User: A tyrosine on a strand, with prolines nearby, marks this site on a C2 domain-containing protein from Mesangiospermae. I have a 65-residue minibinder for it.

Target: MPQGTLQVLLISAKGLENTDCIKGMDPYVVLICRSQEQRSSVASGQGSEPKWNENFIFTITEGVTELILKIMDKDPIAHDFVGEATVPLKPLFLGGNIPPTAYRVVKEEKYKGEIKVALTFTPAQGGRSR

Starting binder: QEAYFSEAAMKEIHAELMQNKAEFERLKKLKGAKAEKAARRAKNKYYQHKAEYDYVLKLYERQQQ

Computed backbone of the complex, before any changes:
């Protein structure tokens, strides 16, 4: 398993299902890499086609095979879960870079839109890991 | 910012895609609500891998020109 730095460019999403039929969605993304969690800004009023264009940095130490992107809708009482995308990381580790790619957003096994990210992996310097 | 994929890397990525495809195809033939749910889950996993593979393949083919 490689070690190094994962850079995620969170670009946009589209086709997201509206969870609030009176108001448009206010989507944000929780990015999860093993035990590390980061949150995007809220795309206030952007509904089913939010744009973020935000960068996130994760440290990859061991055992990471996927990046999880949870899409949430901000709500004054309780934030609603829109869906999640599971991003496989093996091609990134093998090639170092994945260009902007749209991944399926899924809730309860059902398609709920897509989320677009670009990925860059920078291996750590130093000795071999076992 | 251009990725480079060796032939060995392409074989690994393709093999994983085919494993996910085969699992989806196997589950798709099974009957019952439990099997249908599993097939949908496998379908979504396959398509996530395919999305990356489609772009990676285009880059690899460009490298071979």
């Amino acid at each position: 398993m490689p070690q190094g730095t994962l850079q995620v460019l969170l670009i946009s999403a589209k086709g997201l299902e509206n969870t609030d039929c009176i108001k448009g969605m206010d989507p944000y993304v929780v990015l999860i890499c093993r035990s590390q969690e980061q949150r995007s800004s809220v795309a206030s009023g952007q509904g089913s086609e939010p744009k973020w264009n935000e960068n996130f940095i994760f440290t990859i130490t061991e055992g990471v095979t996927e990046l999880i992107l949870k899409i949430m809708d901000k709500d004054p009482i309780a934030h609603d879960f829109v869906g999640e995308a599971t991003v496989p990381l093996k091609p990134l580790f093998l090639g170092g870079n994945i260009p902007p790619t749209a991944y399926r957003v899924v809730k309860e096994e059902k398609y709920k839109g897509e989320i677009k990210v670009a990925l860059t992996f920078t291996p750590a310097q130093g000795g071999r890991s076992r | 910012q251009e990725a480079y994929f060796s032939e060995a890397a392409m074989k690994e990525i393709h093999a994983e895609l085919m494993q996910n495809k085969a699992e989806f195809e196997r589950l798709k033939k099974l009957k019952g609500a439990k099997a249908e749910k599993a097939a949908r889950r496998a379908k979504n996993k396959y398509y996530q891998h395919k999305a990356e593979y489609d772009y990676v393949l285009k880059l690899y083919e460009r490298q071979q020109q």

Reply: The structures and binding effects here are all computed predictions, with no experimental measurements behind them.

User: Does E52W push the binder's affinity up or down?

Reply: Down, by prediction. Glu52, on binder helix 2, lies against the target's Pro88, Pro91 and Tyr103 and hydrogen-bonds to that tyrosine. With tryptophan, no reliable pose emerges, perhaps because the ring is too bulky. The start remains our baseline.

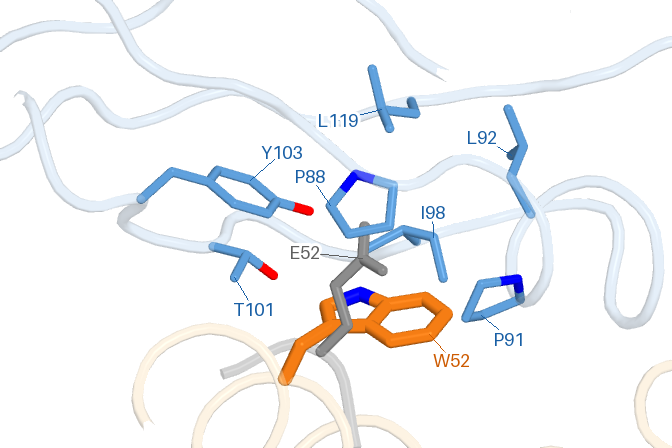
E52W is overlaid on the earlier pose near target Pro88, Pro91 and Tyr103, with the old side chain gray, the new orange and target residues blue. These views use one predicted model apiece and draw its polar contacts as dashes; the description keeps to bonds found in a majority of the models.

User: Any binding penalty from F5I+R41K+A51L?

Reply: Yes, a predicted penalty. In the baseline, loop residue Phe5 touches target Pro91 and Gly95. On helix 2, Arg41 forms a salt bridge with target Glu109, and Ala51 grazes target Thr101 and Ala102. The mutant cannot be placed confidently, and no single substitution can be blamed.

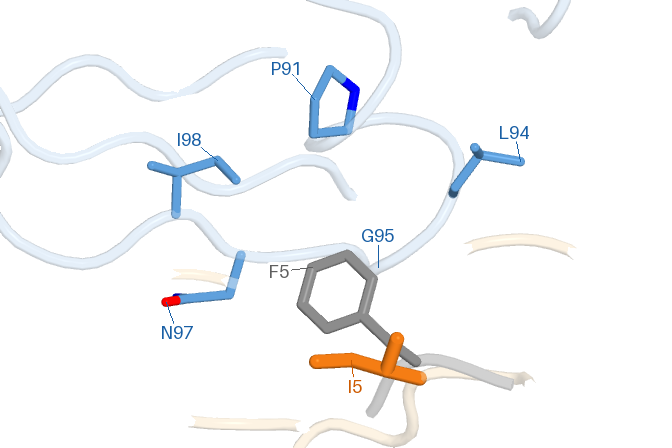
F5I is overlaid on the earlier pose near target Pro91, Leu94 and Gly95.

User: L59V: keep or toss, binding-wise?

Reply: Keep; predicted binding improves greatly, making this the baseline. Leu59 on helix 2 rests on target Pro99, whereas the shorter valine has no steady contact. Binder Glu52 also loses touch with target Pro91. These losses don't explain the gain.

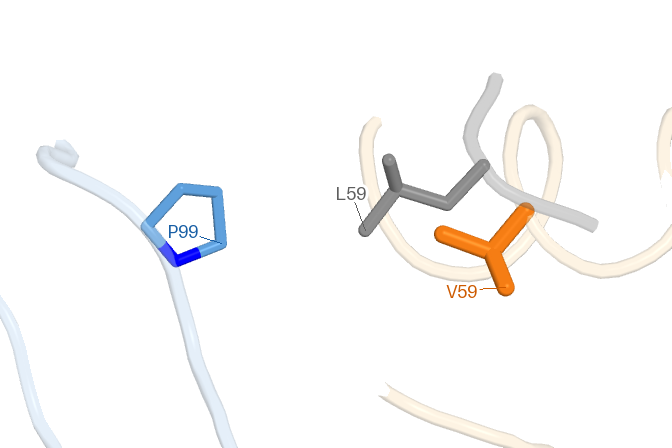
L59V is shown with target Pro99.

User: Which way does E16L move affinity?

Reply: Sharply down, in the prediction. Glu16 on helix 1 forms a salt bridge with target Lys90, and the leucine mutant has no dependable pose. A hydrophobic side chain may be a poor neighbor for that charge.

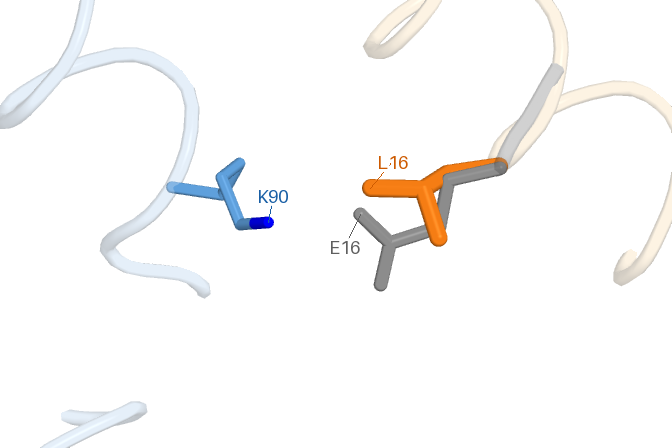
E16L is shown with target Lys90.

User: Does R40H cost any binding?

Reply: No predicted cost, and no bonus either. Arg40 on helix 2 only brushes target Glu109. Histidine makes fuller contact to no evident benefit, so arginine stays.

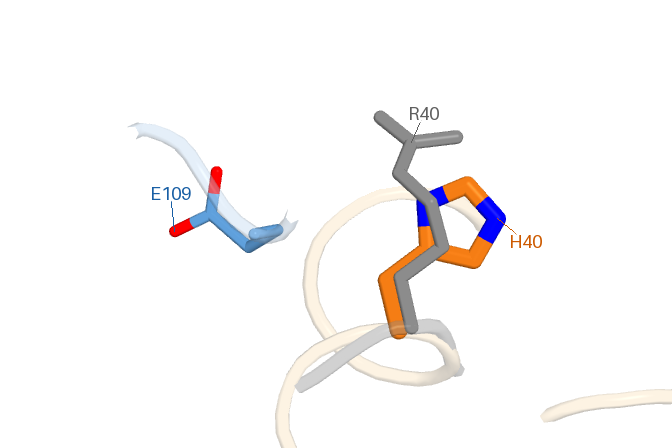
R40H is shown with target Glu109.

User: Would you keep or toss Q48N?

Reply: Keep; modelled binding is far better. Gln48 on helix 2 contacts target Pro88, Tyr103 and Arg104, hydrogen-bonding to the Arg104 backbone. Asparagine, one carbon shorter, gives up packing against Arg104 but retains that bond and adds another to the backbone of target Thr86. Its amide plausibly fits better between the two strand residues. Binder Arg40 and Arg41 also settle against target Glu109. This becomes the baseline.

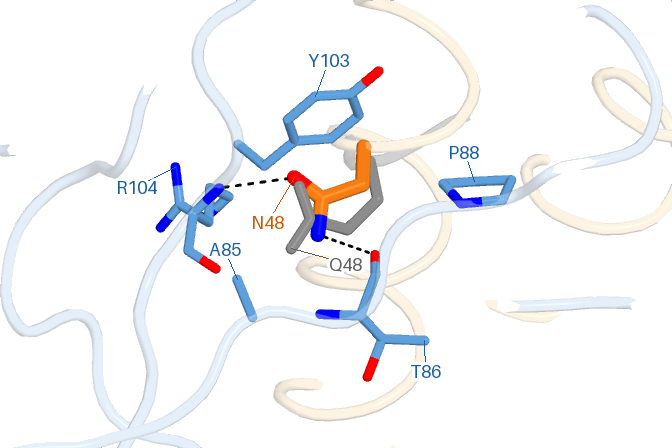
Q48N is shown with target Thr86, Pro88, Tyr103 and Arg104.

User: Is affinity higher or lower with E52F?

Reply: It is predicted to be much lower. The binder's glutamate touches target Pro88 and hydrogen-bonds to Tyr103, while phenylalanine leaves the pose uncertain. As with tryptophan, a large ring may not fit.

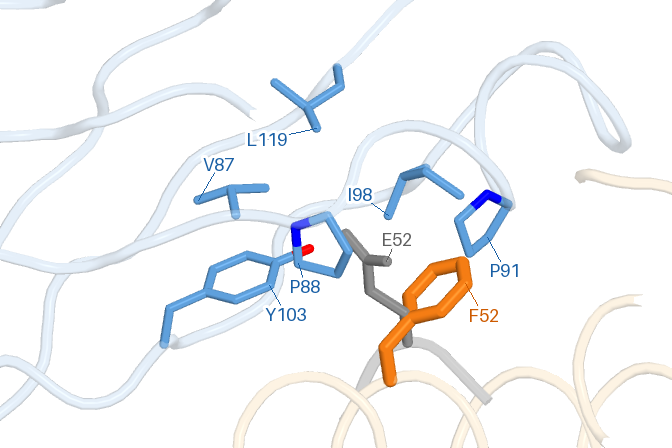
E52F is shown with target Pro88, Pro91 and Tyr103.

User: Any penalty from E52P?

Reply: None predicted, and no gain, so the baseline holds. Proline touches target Ile98 and Tyr103, giving up Pro88 and the hydrogen bond, while several contacts shift elsewhere. That bond seems dispensable, which supports bulk as the trouble with the aromatics.

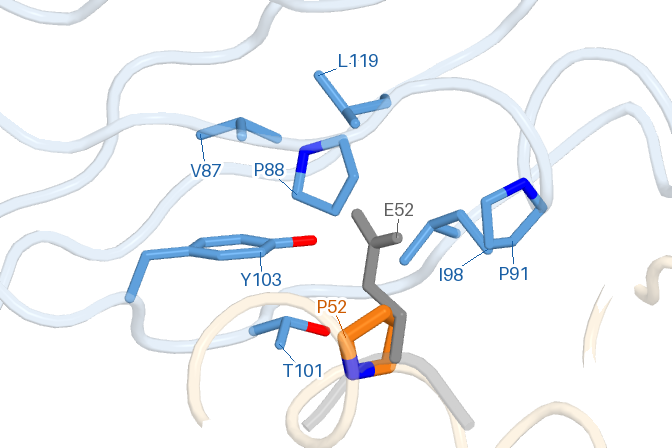
E52P is shown with target Pro88, Ile98 and Tyr103.

User: Y47L: keep or toss?

Reply: Either; computed binding is about the same, and tyrosine stays. Both side chains reach from helix 2 to target Arg104, so the ring appears optional. A few other contacts disappear without evident cost, including binder Glu16's salt bridge to target Lys90. Losing that bridge alone therefore seems insufficient to explain E16L.

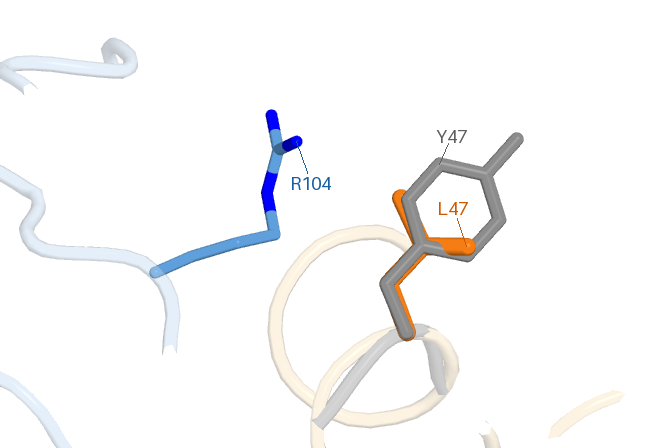
Y47L is shown with target Arg104.

User: I'd welcome your opinion on whether A9Y raises or lowers affinity.

Reply: It lowers predicted affinity greatly. Ala9 on helix 1 sits against target Leu94. Tyrosine keeps that contact and adds packing and a backbone hydrogen bond at target Pro91. However, the binder's opening loop loses contacts: Ala3 with target Asn97, Phe5 with target Pro91, and Tyr4's backbone bond with target Gly95. The large ring probably displaces the loop.

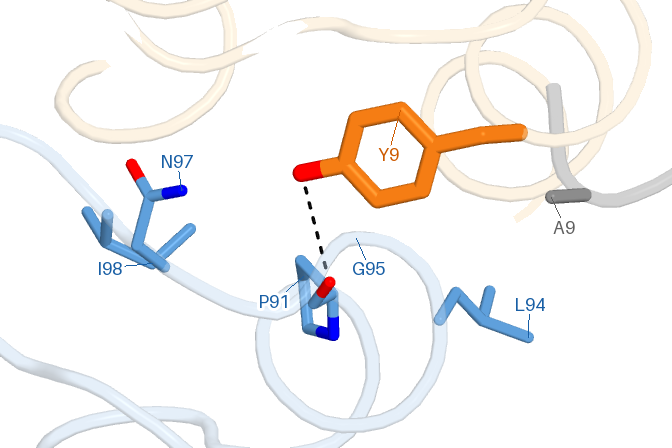
A9Y is shown with target Pro91, Leu94 and Gly95.

User: Does E12T carry a binding penalty?

Reply: Neither penalty nor bonus is expected. Glu12 on helix 1 pairs with the charge of target Lys90 and touches Leu94, while threonine hardly reaches either. Those contacts appear expendable, and the baseline is unchanged.

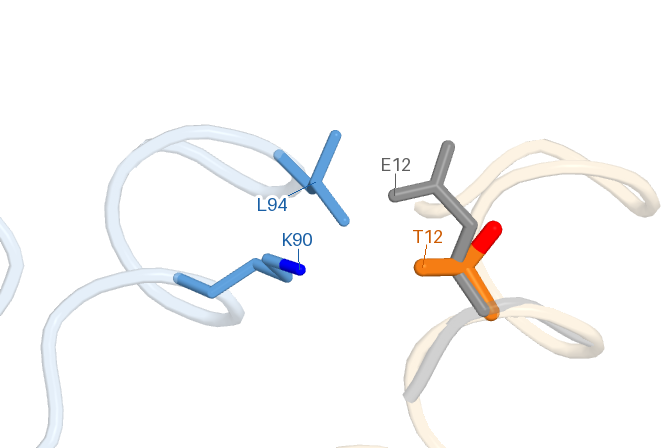
E12T is shown with target Lys90 and Leu94.

User: Is R40A worth keeping?

Reply: Toss it; predicted binding worsens. Alanine still touches target Glu109, as arginine does. Binder Asn48 loses target Pro88, but that also happens in harmless mutants. Since histidine is tolerated on an earlier baseline, a larger polar side chain may suit this spot.

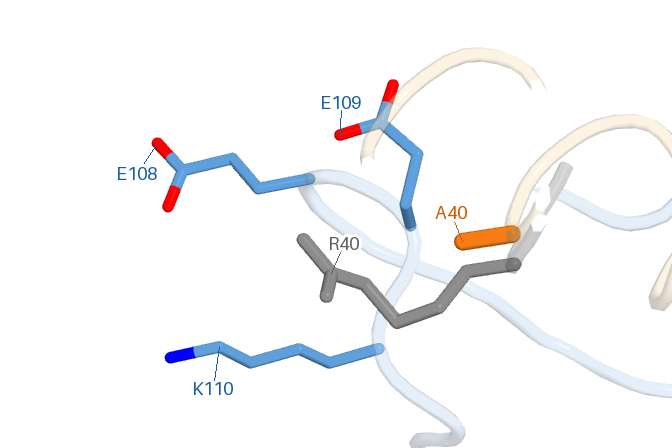
R40A is shown with target Glu108, Glu109 and Lys110.

User: Does Y4Q+Y47D+H49V send affinity up or down?

Reply: Far down, as modelled. In the binder's loop, Gln4 loses tyrosine's backbone hydrogen bond to target Gly95. On helix 2, Asp47 adds a salt bridge to target Arg104, and Val49 touches target Pro88 as histidine does. Binder Glu16 trades its bridge to target Lys90 for simple contact. A loosened loop would echo A9Y, but none of these substitutions is isolated.

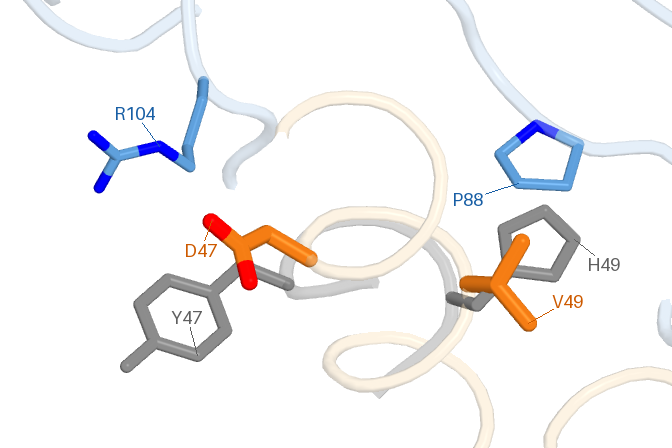
Y47D+H49V is shown with target Pro88 and Arg104.

User: Any binding penalty from A3G+E52P+Y55E?

Reply: None; it's a predicted bonus, and all three enter the baseline. In the loop, Gly3 only skims target Gly95 and Asn97, where alanine rests against them. Binder Pro52 contacts target Thr101 and Tyr103, dropping Pro88 and the hydrogen bond. Further along helix 2, Glu55 meets target Pro99 and Thr101, whereas tyrosine meets Ile98 and Pro99. E52P alone is neutral, so the gain presumably involves the other substitutions or the combination.

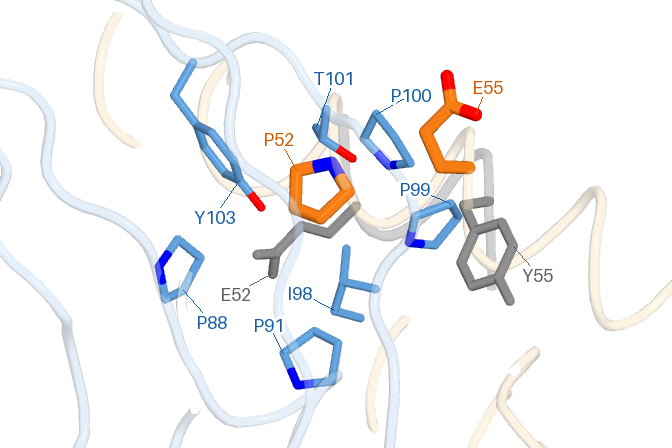
E52P+Y55E is shown with target Pro99, Thr101 and Tyr103.

User: H49Y: keep or toss?

Reply: Either; predicted binding is essentially unaffected, so His49 stays. Tyrosine extends its contact from target Pro88 to Pro91 as well. Binder Glu16 regains its bridge to target Lys90, while binder Ala9 loses target Leu94, and these changes may offset each other.

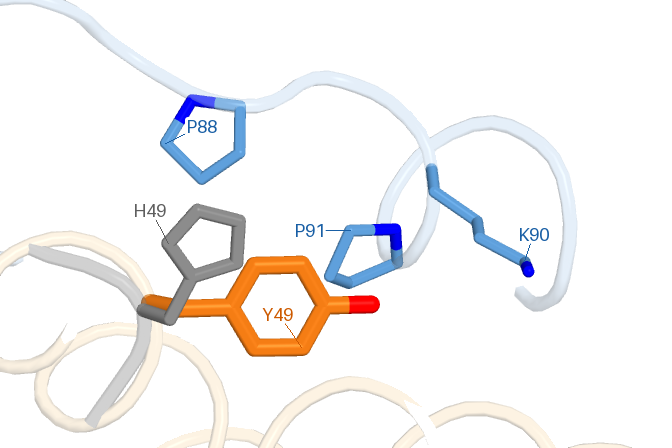
H49Y is shown with target Pro88, Lys90 and Pro91.

User: Does E12M push affinity up or down?

Reply: Neither direction, the prediction suggests. Methionine keeps the contact with target Leu94 but loses the salt bridge to Lys90. As with threonine, the charge seems optional. Binder Glu12 stays.

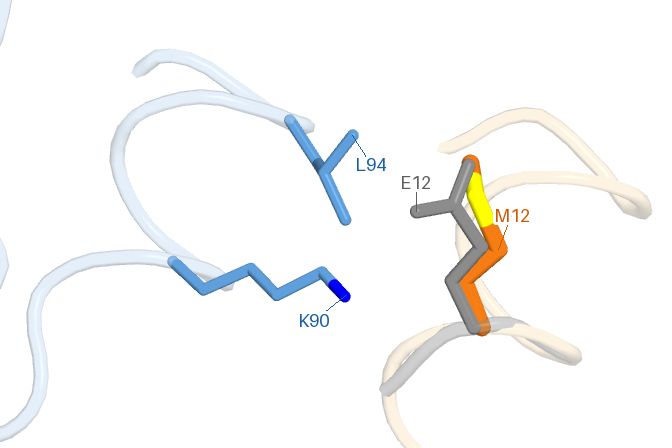
E12M is shown with target Lys90 and Leu94.

User: Is there a price for K37R?

Reply: No computed price, and no reward. Lys37 on helix 2 lies against target Glu109, while arginine scarcely meets it, suggesting that close contact here matters little. Lysine stays.

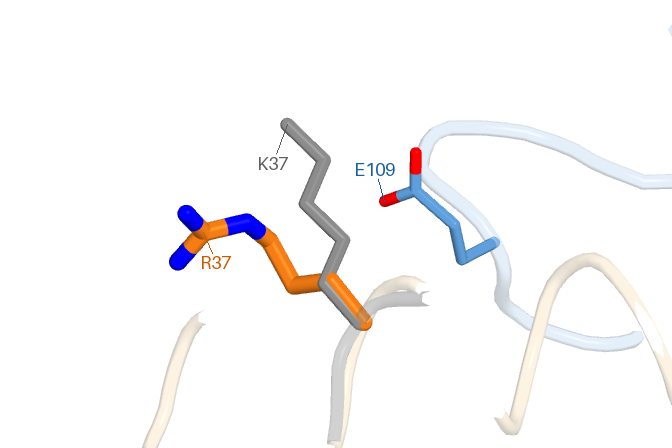
K37R is shown with target Glu109.

User: Which design comes out best, and what does this target want?

Reply: The best carries A3G+Q48N+E52P+Y55E+L59V. It has a confidently modelled interface and is predicted to bind far better than the start.

Its sequence: QEGYFSEAAMKEIHAELMQNKAEFERLKKLKGAKAEKAARRAKNKYYNHKAPYDEVLKVYERQQQ

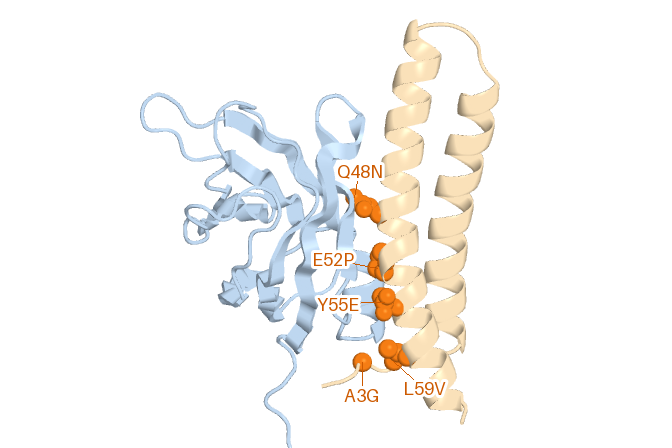
The whole final complex shows the target in pale blue and the binder in pale orange, with side chains that differ from the start as orange spheres.

The predictions favor a helix lying along target Tyr103 and Arg104. The clearest chemical preference is for binder Asn48, whose short amide bonds to the target's backbone. Binder Asn44 adds hydrogen bonds nearby, though it is never varied. Position 52 accepts glutamate or proline, with proline favored in company with Gly3 and Glu55. Valine is preferred to leucine at 59, for reasons the contacts leave open.

On the target's helical patch, binder Phe5, Ala9 and Ile13 supply hydrophobic contact around target Leu94, and binder Tyr4 bonds backbone to backbone with target Gly95. The predictions favor preserving that arrangement, along with glutamate at 16 and arginine or histidine at 40. Binder positions 12, 37, 47 and 49 tolerate the single substitutions tried.

They disfavor large aromatics at 52, tyrosine at 9, leucine at 16 and alanine at 40. An added contact is no guarantee of better predicted binding, especially when neighboring contacts are lost.